# Side-chain substitutions in a nanobody against a bacterial DUF1971 protein

The starting design is a 123-residue nanobody that sits against a bacterial DUF1971 domain-containing protein, using all three CDRs and part of its framework.

Target: MNSLPDHVQQYSTSPVFTEETVPKGLLKNHNTKSGVWGLICVSEGELEYTIEDKEVHILNPNKKGVVEPEIKHHIKPLGSVSFYIKFFK

Starting design: QVQLQESGGGLVQAGSSLRLACAATGSITFSYSAGWYRQAPGKQRGMVAIIRGDGTIYYADSVKGRFTISRDNAKNTVYLQMNSLKPEDTATYYCHAITSDDSGGGRYIGFYWGQGTQVTVSS

In silico complex, binder last:
């Protein structure tokens, strides 16, 4: 997965989600909006991050997930997990 | 322009009730998730209540039995009924929504915060 560009700035942060509170729409393939980057931050546990037809990553407190604009992706909790998403543009 | 508009906050006495409302404008629905979060000065923003698209509801332990989240899809509005209010419930209350935005011909998911409404509970 690509790194965040140096020129983007954080403009929002999601609530903290758990395996129980994560919206089901995030567990199915979906796209980020044009021009918007996401950074998946795991506080506790593990989260599988899939970039459709390209890559699968296991995220944890030491490994963040970068979501490029418009990429088709989804996430999957791997047991108990706590995470949130930062948004940049 | 997509916006969440909160209302119903105020200054009340302990033991009172308030009802917060969060109305979505534009093409937003509460299809994936809607919820209420609160933040007191010097604290992190914490979950109060969430209602998921399938109707599953979660409450913070501190509000169980006192607060009720509900959704009116016809009015595109989410409510938080707050009963038996305590001084420790004093905070800015924020609405959050996660919804699909199909207007661009794709499956895009949007994350939205309201501006917040102050709830102050005096003893």
């Amino acid at each position: 997965m690509n790194s965040l560009p140096d020129h983007v700035q954080q403009y929002s942060t999601s609530p903290v989600f758990t395996e129980e509170t994560v919206p089901k729409g995030l567990l199915k393939n979906h796209n980020t909006k044009s021009g918007v980057w996401g950074l998946i931050c795991v506080s506790e546990g593990e989260l599988e991050y899939t970039i459709e037809d390209k890559e699968v990553h296991i995220l944890n407190p030491n490994k963040k997930g970068v979501v490029e604009p418009e990429i088709k992706h989804h996430i999957k909790p791997l047991g108990s997990v706590s995470f949130y998403i930062k948004f940049f543009k | 322009q997509v916006q969440l508009q909160e209302s119903g906050g105020g200054l009340v006495q302990a033991g009172s009730s308030l009802r917060l409302a969060c109305a979505a404008t534009g093409s937003i629905t509460f299809s994936y998730s809607a919820g209420w979060y609160r933040q007191a000065p010097g604290k992190q923003r914490g979950m109060v209540a969430i209602i998921r698209g399938d109707g599953t509801i979660y409450y913070a332990d501190s509000v169980k039995g006192r607060f009720t989240i509900s959704r009116d899809n016809a009015k595109n509005t989410v409510y938080l009924q707050m009963n038996s209010l305590k001084p420790e419930d004093t905070a800015t209350y924020y609405c959050h929504a996660i919804t699909s935005d199909d207007s661009g011909g794709g499956r895009y998911i949007g994350f939205y915060w309201g501006q917040g409404t102050q709830v102050t509970v005096s003893s």

Nothing was tested at the bench, so all structures and binding effects are computed predictions. Numbering is sequential along each chain, with no antibody scheme.

The binder's CDR2 lies along the target's Glu20 to Lys24, CDR1 meets Pro23 and Gly25, and the framework covers Pro15. CDR3 reaches the target's nonpolar Phe17, Leu26 and Phe87 and follows the stretch from His30 to Lys33. All substitutions are in the binder, and the starting design is the first running best.

## 1. Tyr58 to Phe

Tyr58 to Phe appears to improve predicted binding. This CDR2 residue loses its hydrogen bond to the backbone of target Glu20, but its ring still rests on Glu20 and Thr21. The hydroxyl therefore seems dispensable, although the contacts do not explain the gain. Phe58 is carried forward.

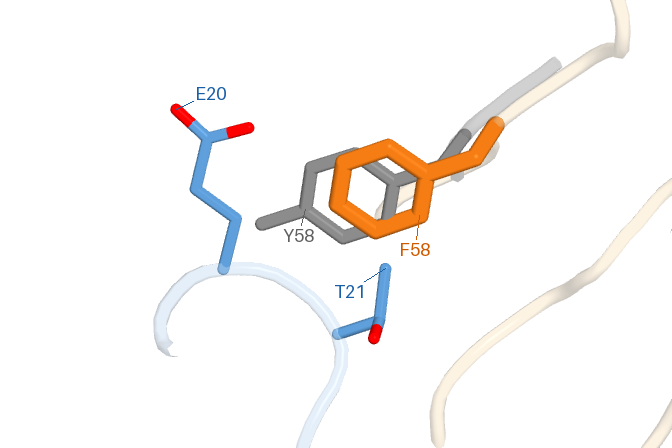
Tyr58 to Phe, with the old side chain in gray, the new one in orange, and target Glu20 and Thr21 in blue. Here and below, any dashes link polar atoms that lie close in one sampled model; a bond that most other predictions lack is treated as absent in the text.

## 2. Ile98 to His and Arg107 to Tyr

Compared with the running best, Ile98 to His with Arg107 to Tyr is predicted to be far worse. In CDR3, Ile98 had packed against target Phe17 and Pro23, and Arg107 had paired backbones with target Asn31. The variant cannot be placed reliably. Polar histidine may suit that nonpolar patch poorly, but this pair does not separate the two effects.

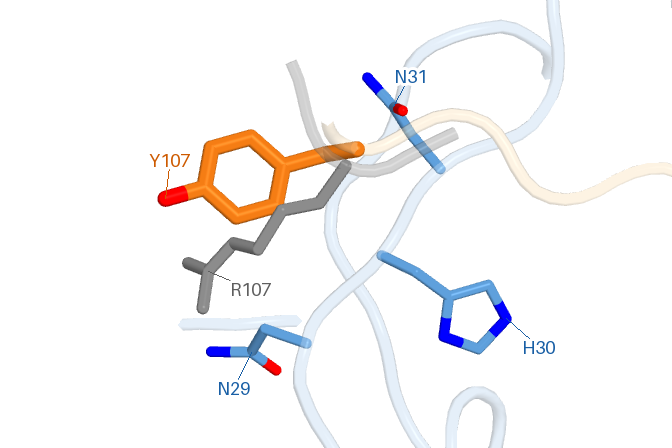
Arg107 to Tyr beside target Asn29, His30 and Asn31.

## 3. Phe58 to Glu and Tyr108 to Trp

Against the target, the variant with Phe58 to Glu and Tyr108 to Trp is expected to perform far worse than the running best. Phe58 had covered target Glu20 and Thr21, while Tyr108 in CDR3 lay along Asn31, Thr32 and Lys33. No dependable binding orientation emerges. Charge repulsion near Glu20 or the bulk of tryptophan could be responsible.

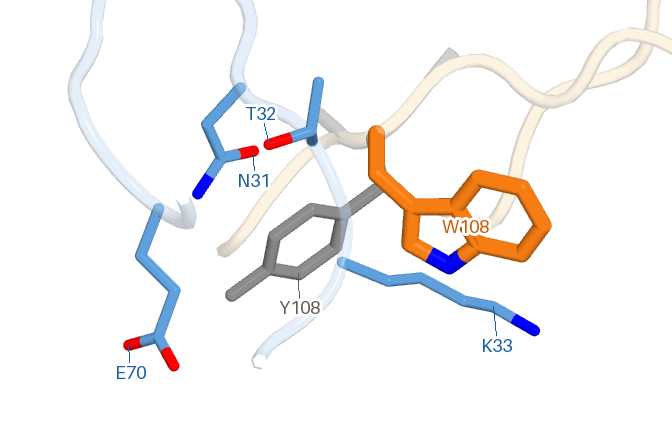
Tyr108 to Trp with target Asn31, Thr32, Lys33 and Glu70.

## 4. Gly53 to Asp

With Gly53 to Asp, modelled binding improves greatly relative to the running best. The CDR2 glycine had no stable contact, whereas aspartate packs against target Pro23 and Lys24 and hydrogen-bonds to the backbone of Lys24 and Gly25. Its binder neighbours Arg52 and Asp54 also gain packing. A carboxylate plausibly suits this spot because a short target helix begins here, and helix starts typically expose backbone NH groups. Asp53 is kept.

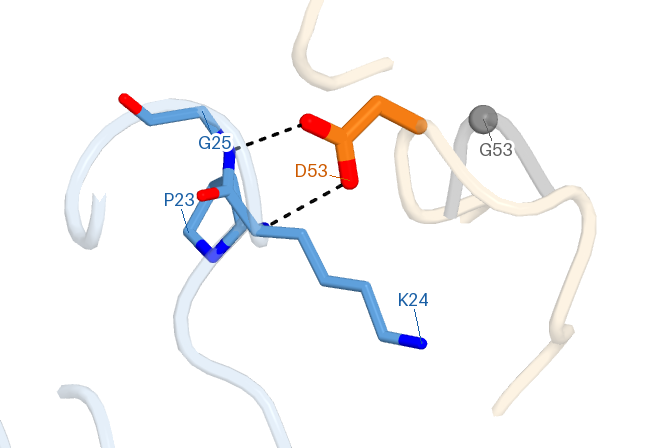
Gly53 to Asp beside target Pro23, Lys24 and Gly25.

## 5. Asp53 to Tyr

For Asp53 to Tyr, the computed result is a large loss of binding relative to the running best. Tyrosine holds none of the aspartate's contacts with target Pro23, Lys24 and Gly25, and the added packing by binder Arg52 and Asp54 disappears. The site seems to reward a compact hydrogen-bond acceptor over bulk, and Asp53 stays.

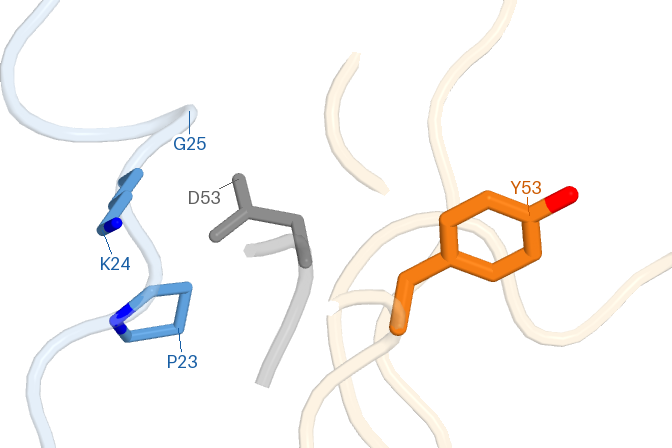
Asp53 to Tyr with target Pro23, Lys24 and Gly25.

## 6. Ile109 to Lys and Phe111 to Gly

Ile109 to Lys with Phe111 to Gly appears to impair predicted binding severely. In CDR3, Ile109 had contacted target Leu26, His30 and Asn31, and Phe111 had nestled among Ser14, Phe17, Leu26, Ile85 and Phe87. The binder now sits differently, with Lys109 making no lasting contact and Gly111 only grazing target Glu46 and Leu78. Lost hydrophobic packing is the likely cause, though each substitution's share is unknown.

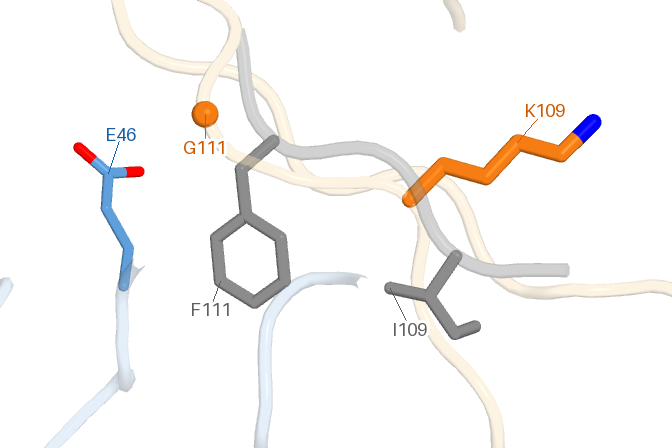
Phe111 to Gly and Ile109 to Lys with target Glu46, the old binder laid onto the new pose.

## 7. Arg107 to His

Set against the running best, Arg107 to His is predicted to be roughly equivalent. Histidine keeps the packing on target His30 and the backbone hydrogen bond with Asn31, which needs no particular side chain. Removing the positive charge near target Lys28 brings no evident benefit, and Arg107 is retained.

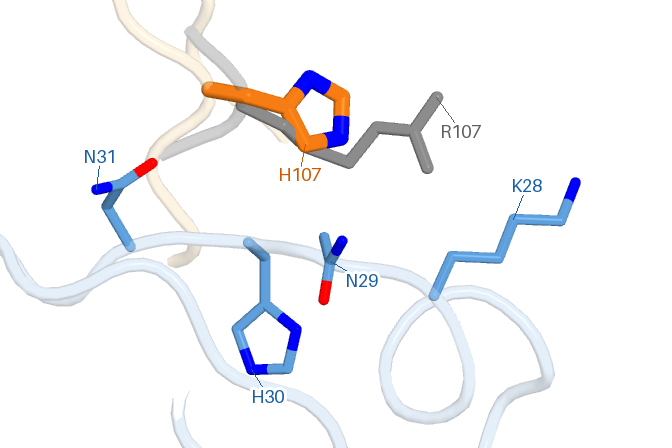
Arg107 to His beside target Lys28, Asn29, His30 and Asn31.

## 8. Tyr32 to Asn

The Tyr32 to Asn variant is expected to perform about on par with the running best. The CDR1 tyrosine had rested on target Gly25, which asparagine only brushes. Binder Ser33 and Arg107 gain contacts, while Arg52 leaves target Pro23. Either the ring contributes little or these adjustments offset its loss. The substitution is not adopted.

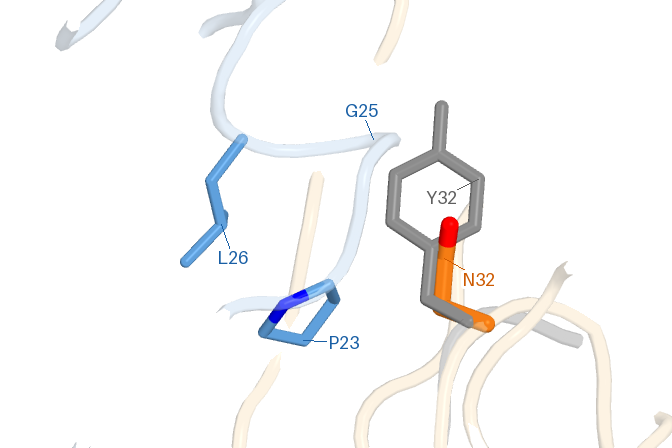
Tyr32 to Asn with target Pro23, Gly25 and Leu26.

## 9. Tyr32 to Asn and Ile98 to Glu

With Tyr32 to Asn and Ile98 to Glu, modelled binding deteriorates relative to the running best. Asn32 loses touch with target Gly25, and binder Arg52 and Asp53 lose packing on target Pro23. Glu98 still lies against target Phe17 and Pro23. Since Asn32 alone is neutral, glutamate is the probable cause, presumably because burying a charge against nonpolar rings is costly.

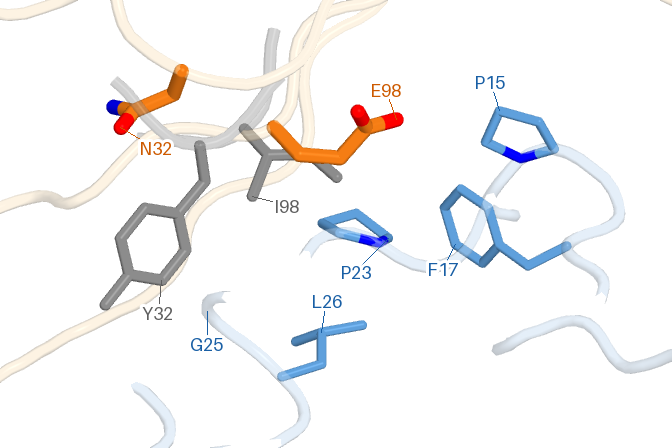
Ile98 to Glu and Tyr32 to Asn with target Pro15, Phe17, Pro23, Gly25 and Leu26.

## 10. Phe111 to Ser

For Phe111 to Ser, computed binding shows a large loss relative to the running best. Small, polar serine replaces the ring that lay among target Ser14, Phe17, Leu26, Ile85 and Phe87, and the binder no longer has a well-defined position. This single substitution suggests that Phe111 anchors the interface.

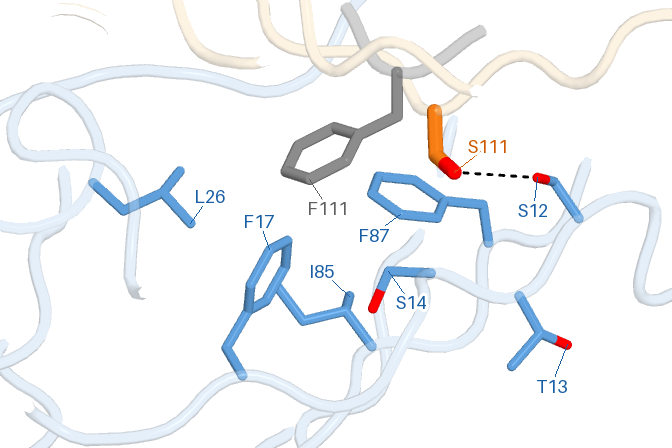
Phe111 to Ser with target residues including Ser14, Phe17, Leu26, Ile85 and Phe87.

## 11. Tyr32 to Glu and Arg52 to Leu

Tyr32 to Glu with Arg52 to Leu appears to improve predicted binding. Glu32 trades packing on target Gly25 for a hydrogen bond to its backbone. Leu52 keeps only the arginine's contact with target Thr21, giving up Glu20, Val22 and Pro23, but removes a positive charge near Lys24. Binder Arg107 gains hydrogen bonds to the backbone of target Gly25 and Lys28, while Asp53 loses its hold on Pro23 and Lys24.

A better charge match to this lysine-bearing surface may outweigh the lost contacts, though neither substitution can be credited alone. Both are carried forward.

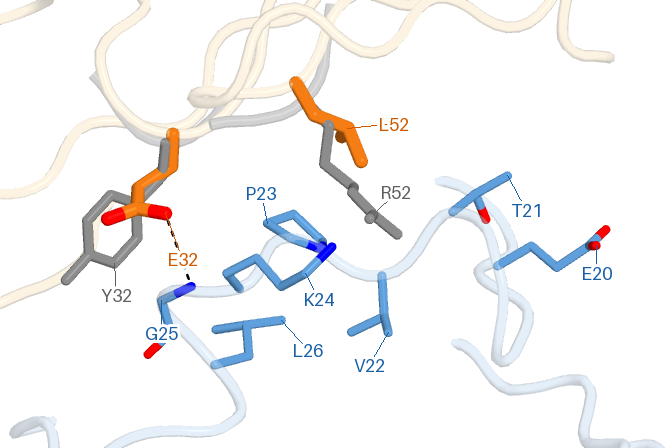
Arg52 to Leu and Tyr32 to Glu along target residues Glu20 through Leu26.

## 12. Arg107 to Thr

Compared with the running best, Arg107 to Thr is predicted to be about equivalent. Threonine gives up the hydrogen bonds to the backbone of target Gly25, Lys28 and Asn29, retaining only the backbone pairing with Asn31. The arginine's extra bonds seem to add little, perhaps because they compete with water and hold a like charge near Lys28. Arg107 stays.

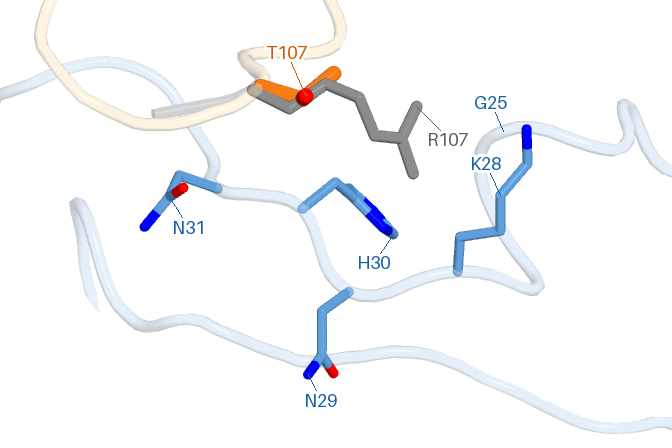
Arg107 to Thr with target Gly25 and Lys28 through Asn31.

## 13. Ile98 to Phe and Tyr112 to Ser

The variant with Ile98 to Phe and Tyr112 to Ser is expected to perform far worse than the running best. Residue 98 moves from target Phe17 to Pro23 and Leu26, residue 112 in CDR3 loses a faint contact with Lys33, and the binder shifts. The larger ring may crowd the interface, but a role for Tyr112 in supporting the loop cannot be excluded.

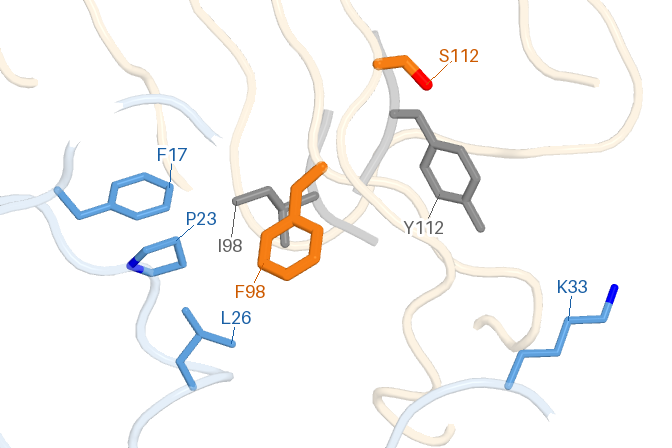
Ile98 to Phe and Tyr112 to Ser with target Phe17, Pro23, Leu26 and Lys33.

## 14. Phe111 to Ala

With Phe111 to Ala, modelled binding deteriorates sharply relative to the running best. Alanine reaches target Phe87 but leaves Ser14, Phe17, Leu26 and Ile85, and binder Arg107 also loses contacts. Taken with the serine variant, this implies that nonpolar character is not enough and that the side chain must fill the space.

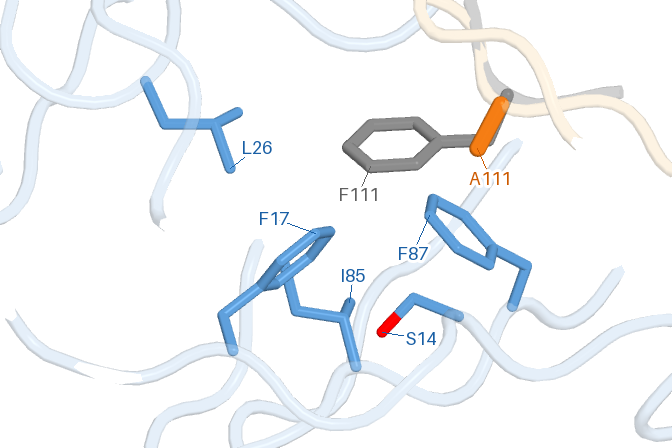
Phe111 to Ala among target Ser14, Phe17, Leu26, Ile85 and Phe87.

## 15. Arg107 to Tyr

For Arg107 to Tyr, the computed result is approximate parity with the running best. Tyrosine lies against target Gly25, Lys28 and His30, and of the arginine's hydrogen bonds only the backbone pairing with Asn31 survives. It is not adopted. Its tolerance points to His98 as the likelier problem in variant 2, although the surrounding design has since changed.

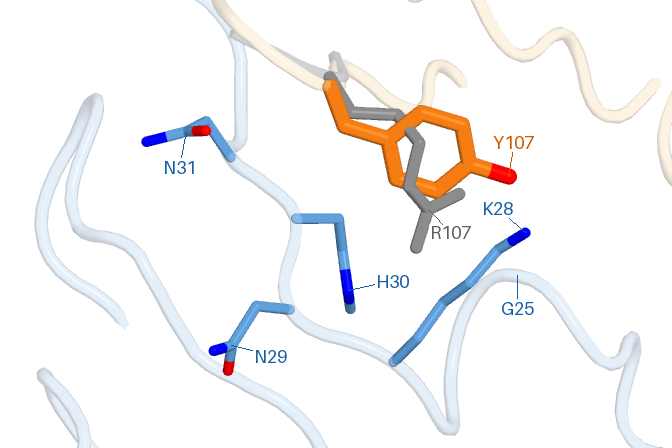
Arg107 to Tyr with target Gly25 and Lys28 through Asn31.

## 16. Ser33 to Val

Ser33 to Val appears to impair predicted binding. The CDR1 serine only skims target Pro23, whereas valine packs against it. That added contact does not explain the loss, though a branched side chain might disturb the loop. Ser33 is retained.

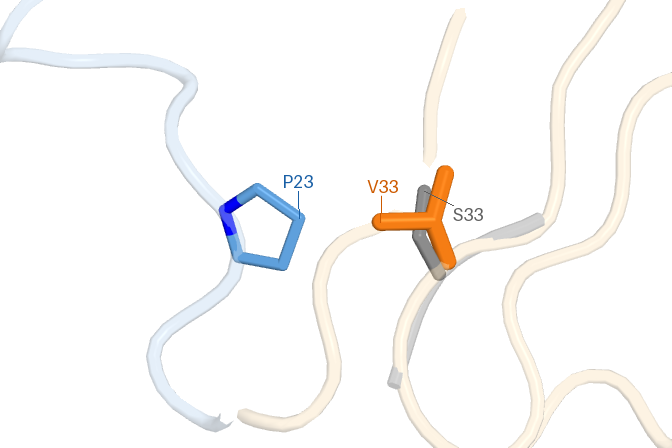
Ser33 to Val beside target Pro23.

## 17. Tyr108 to Arg and Ile109 to Thr

Set against the running best, Tyr108 to Arg with Ile109 to Thr is predicted to be far worse. Residue 108 leaves target Asn31 and Thr32 for Lys33. Thr109 keeps target His30 and pairs backbones with Asn31, but loses Gly25 and Leu26, and binder Arg107 sheds hydrogen bonds. Reduced nonpolar packing and a positive charge beside Lys33 may both contribute. Neither substitution is kept.

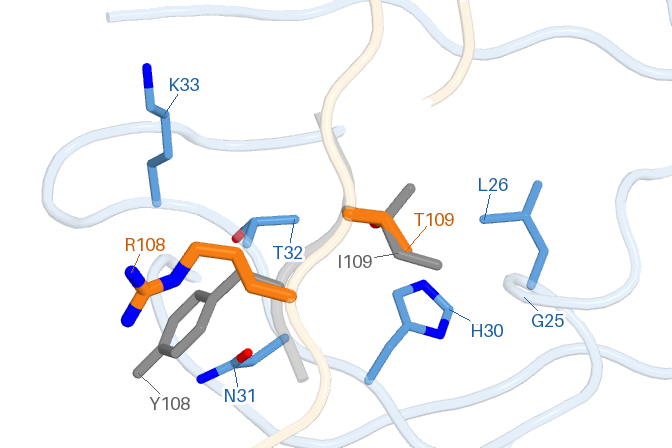
Ile109 to Thr and Tyr108 to Arg with target Gly25, Leu26 and His30 through Lys33.

## The final design and what the target favors

The overall best is variant 11, which carries Tyr32 to Glu, Arg52 to Leu, Gly53 to Asp and Tyr58 to Phe. It is predicted to bind far better than the starting design, with a confidently modelled interface.

Final design: QVQLQESGGGLVQAGSSLRLACAATGSITFSESAGWYRQAPGKQRGMVAIILDDGTIFYADSVKGRFTISRDNAKNTVYLQMNSLKPEDTATYYCHAITSDDSGGGRYIGFYWGQGTQVTVSS

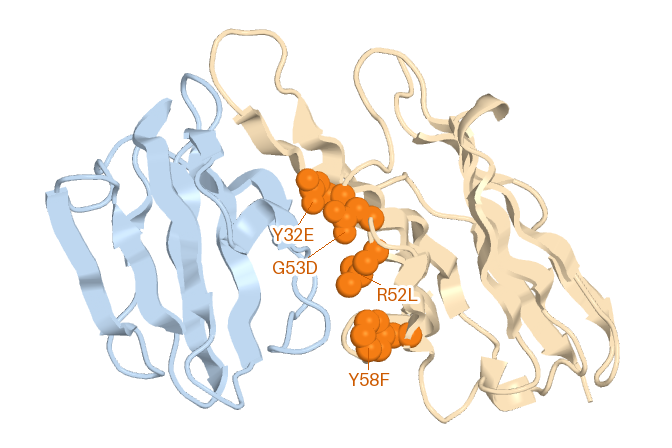
The final complex, with the target in pale blue, the binder in pale orange and side chains that differ from the start as orange spheres.

The predictions favor a hydrophobic CDR3 core: a large ring at 111 against target Phe17, Leu26, Ile85 and Phe87, and an aliphatic side chain at 98. Ile109 and Tyr108 also seem worth keeping, although they are changed only in paired substitutions. Position 107 accepts arginine, histidine, threonine or tyrosine, with its backbone paired to target Asn31.

Around the target's Lys24 and Gly25, the predictions favor acidic partners. Asp53 gives the largest single gain, although it is not among the final design's steady contacts. There, binder Glu32 bonds to Gly25 and Asp54 forms a salt bridge with Lys24, while nonpolar Leu52 and Phe58 cover target Thr21.

The changes to avoid, on these predictions, are a small residue at 111, a charge at 98 (and probably histidine or phenylalanine there), tyrosine at 53 and valine at 33.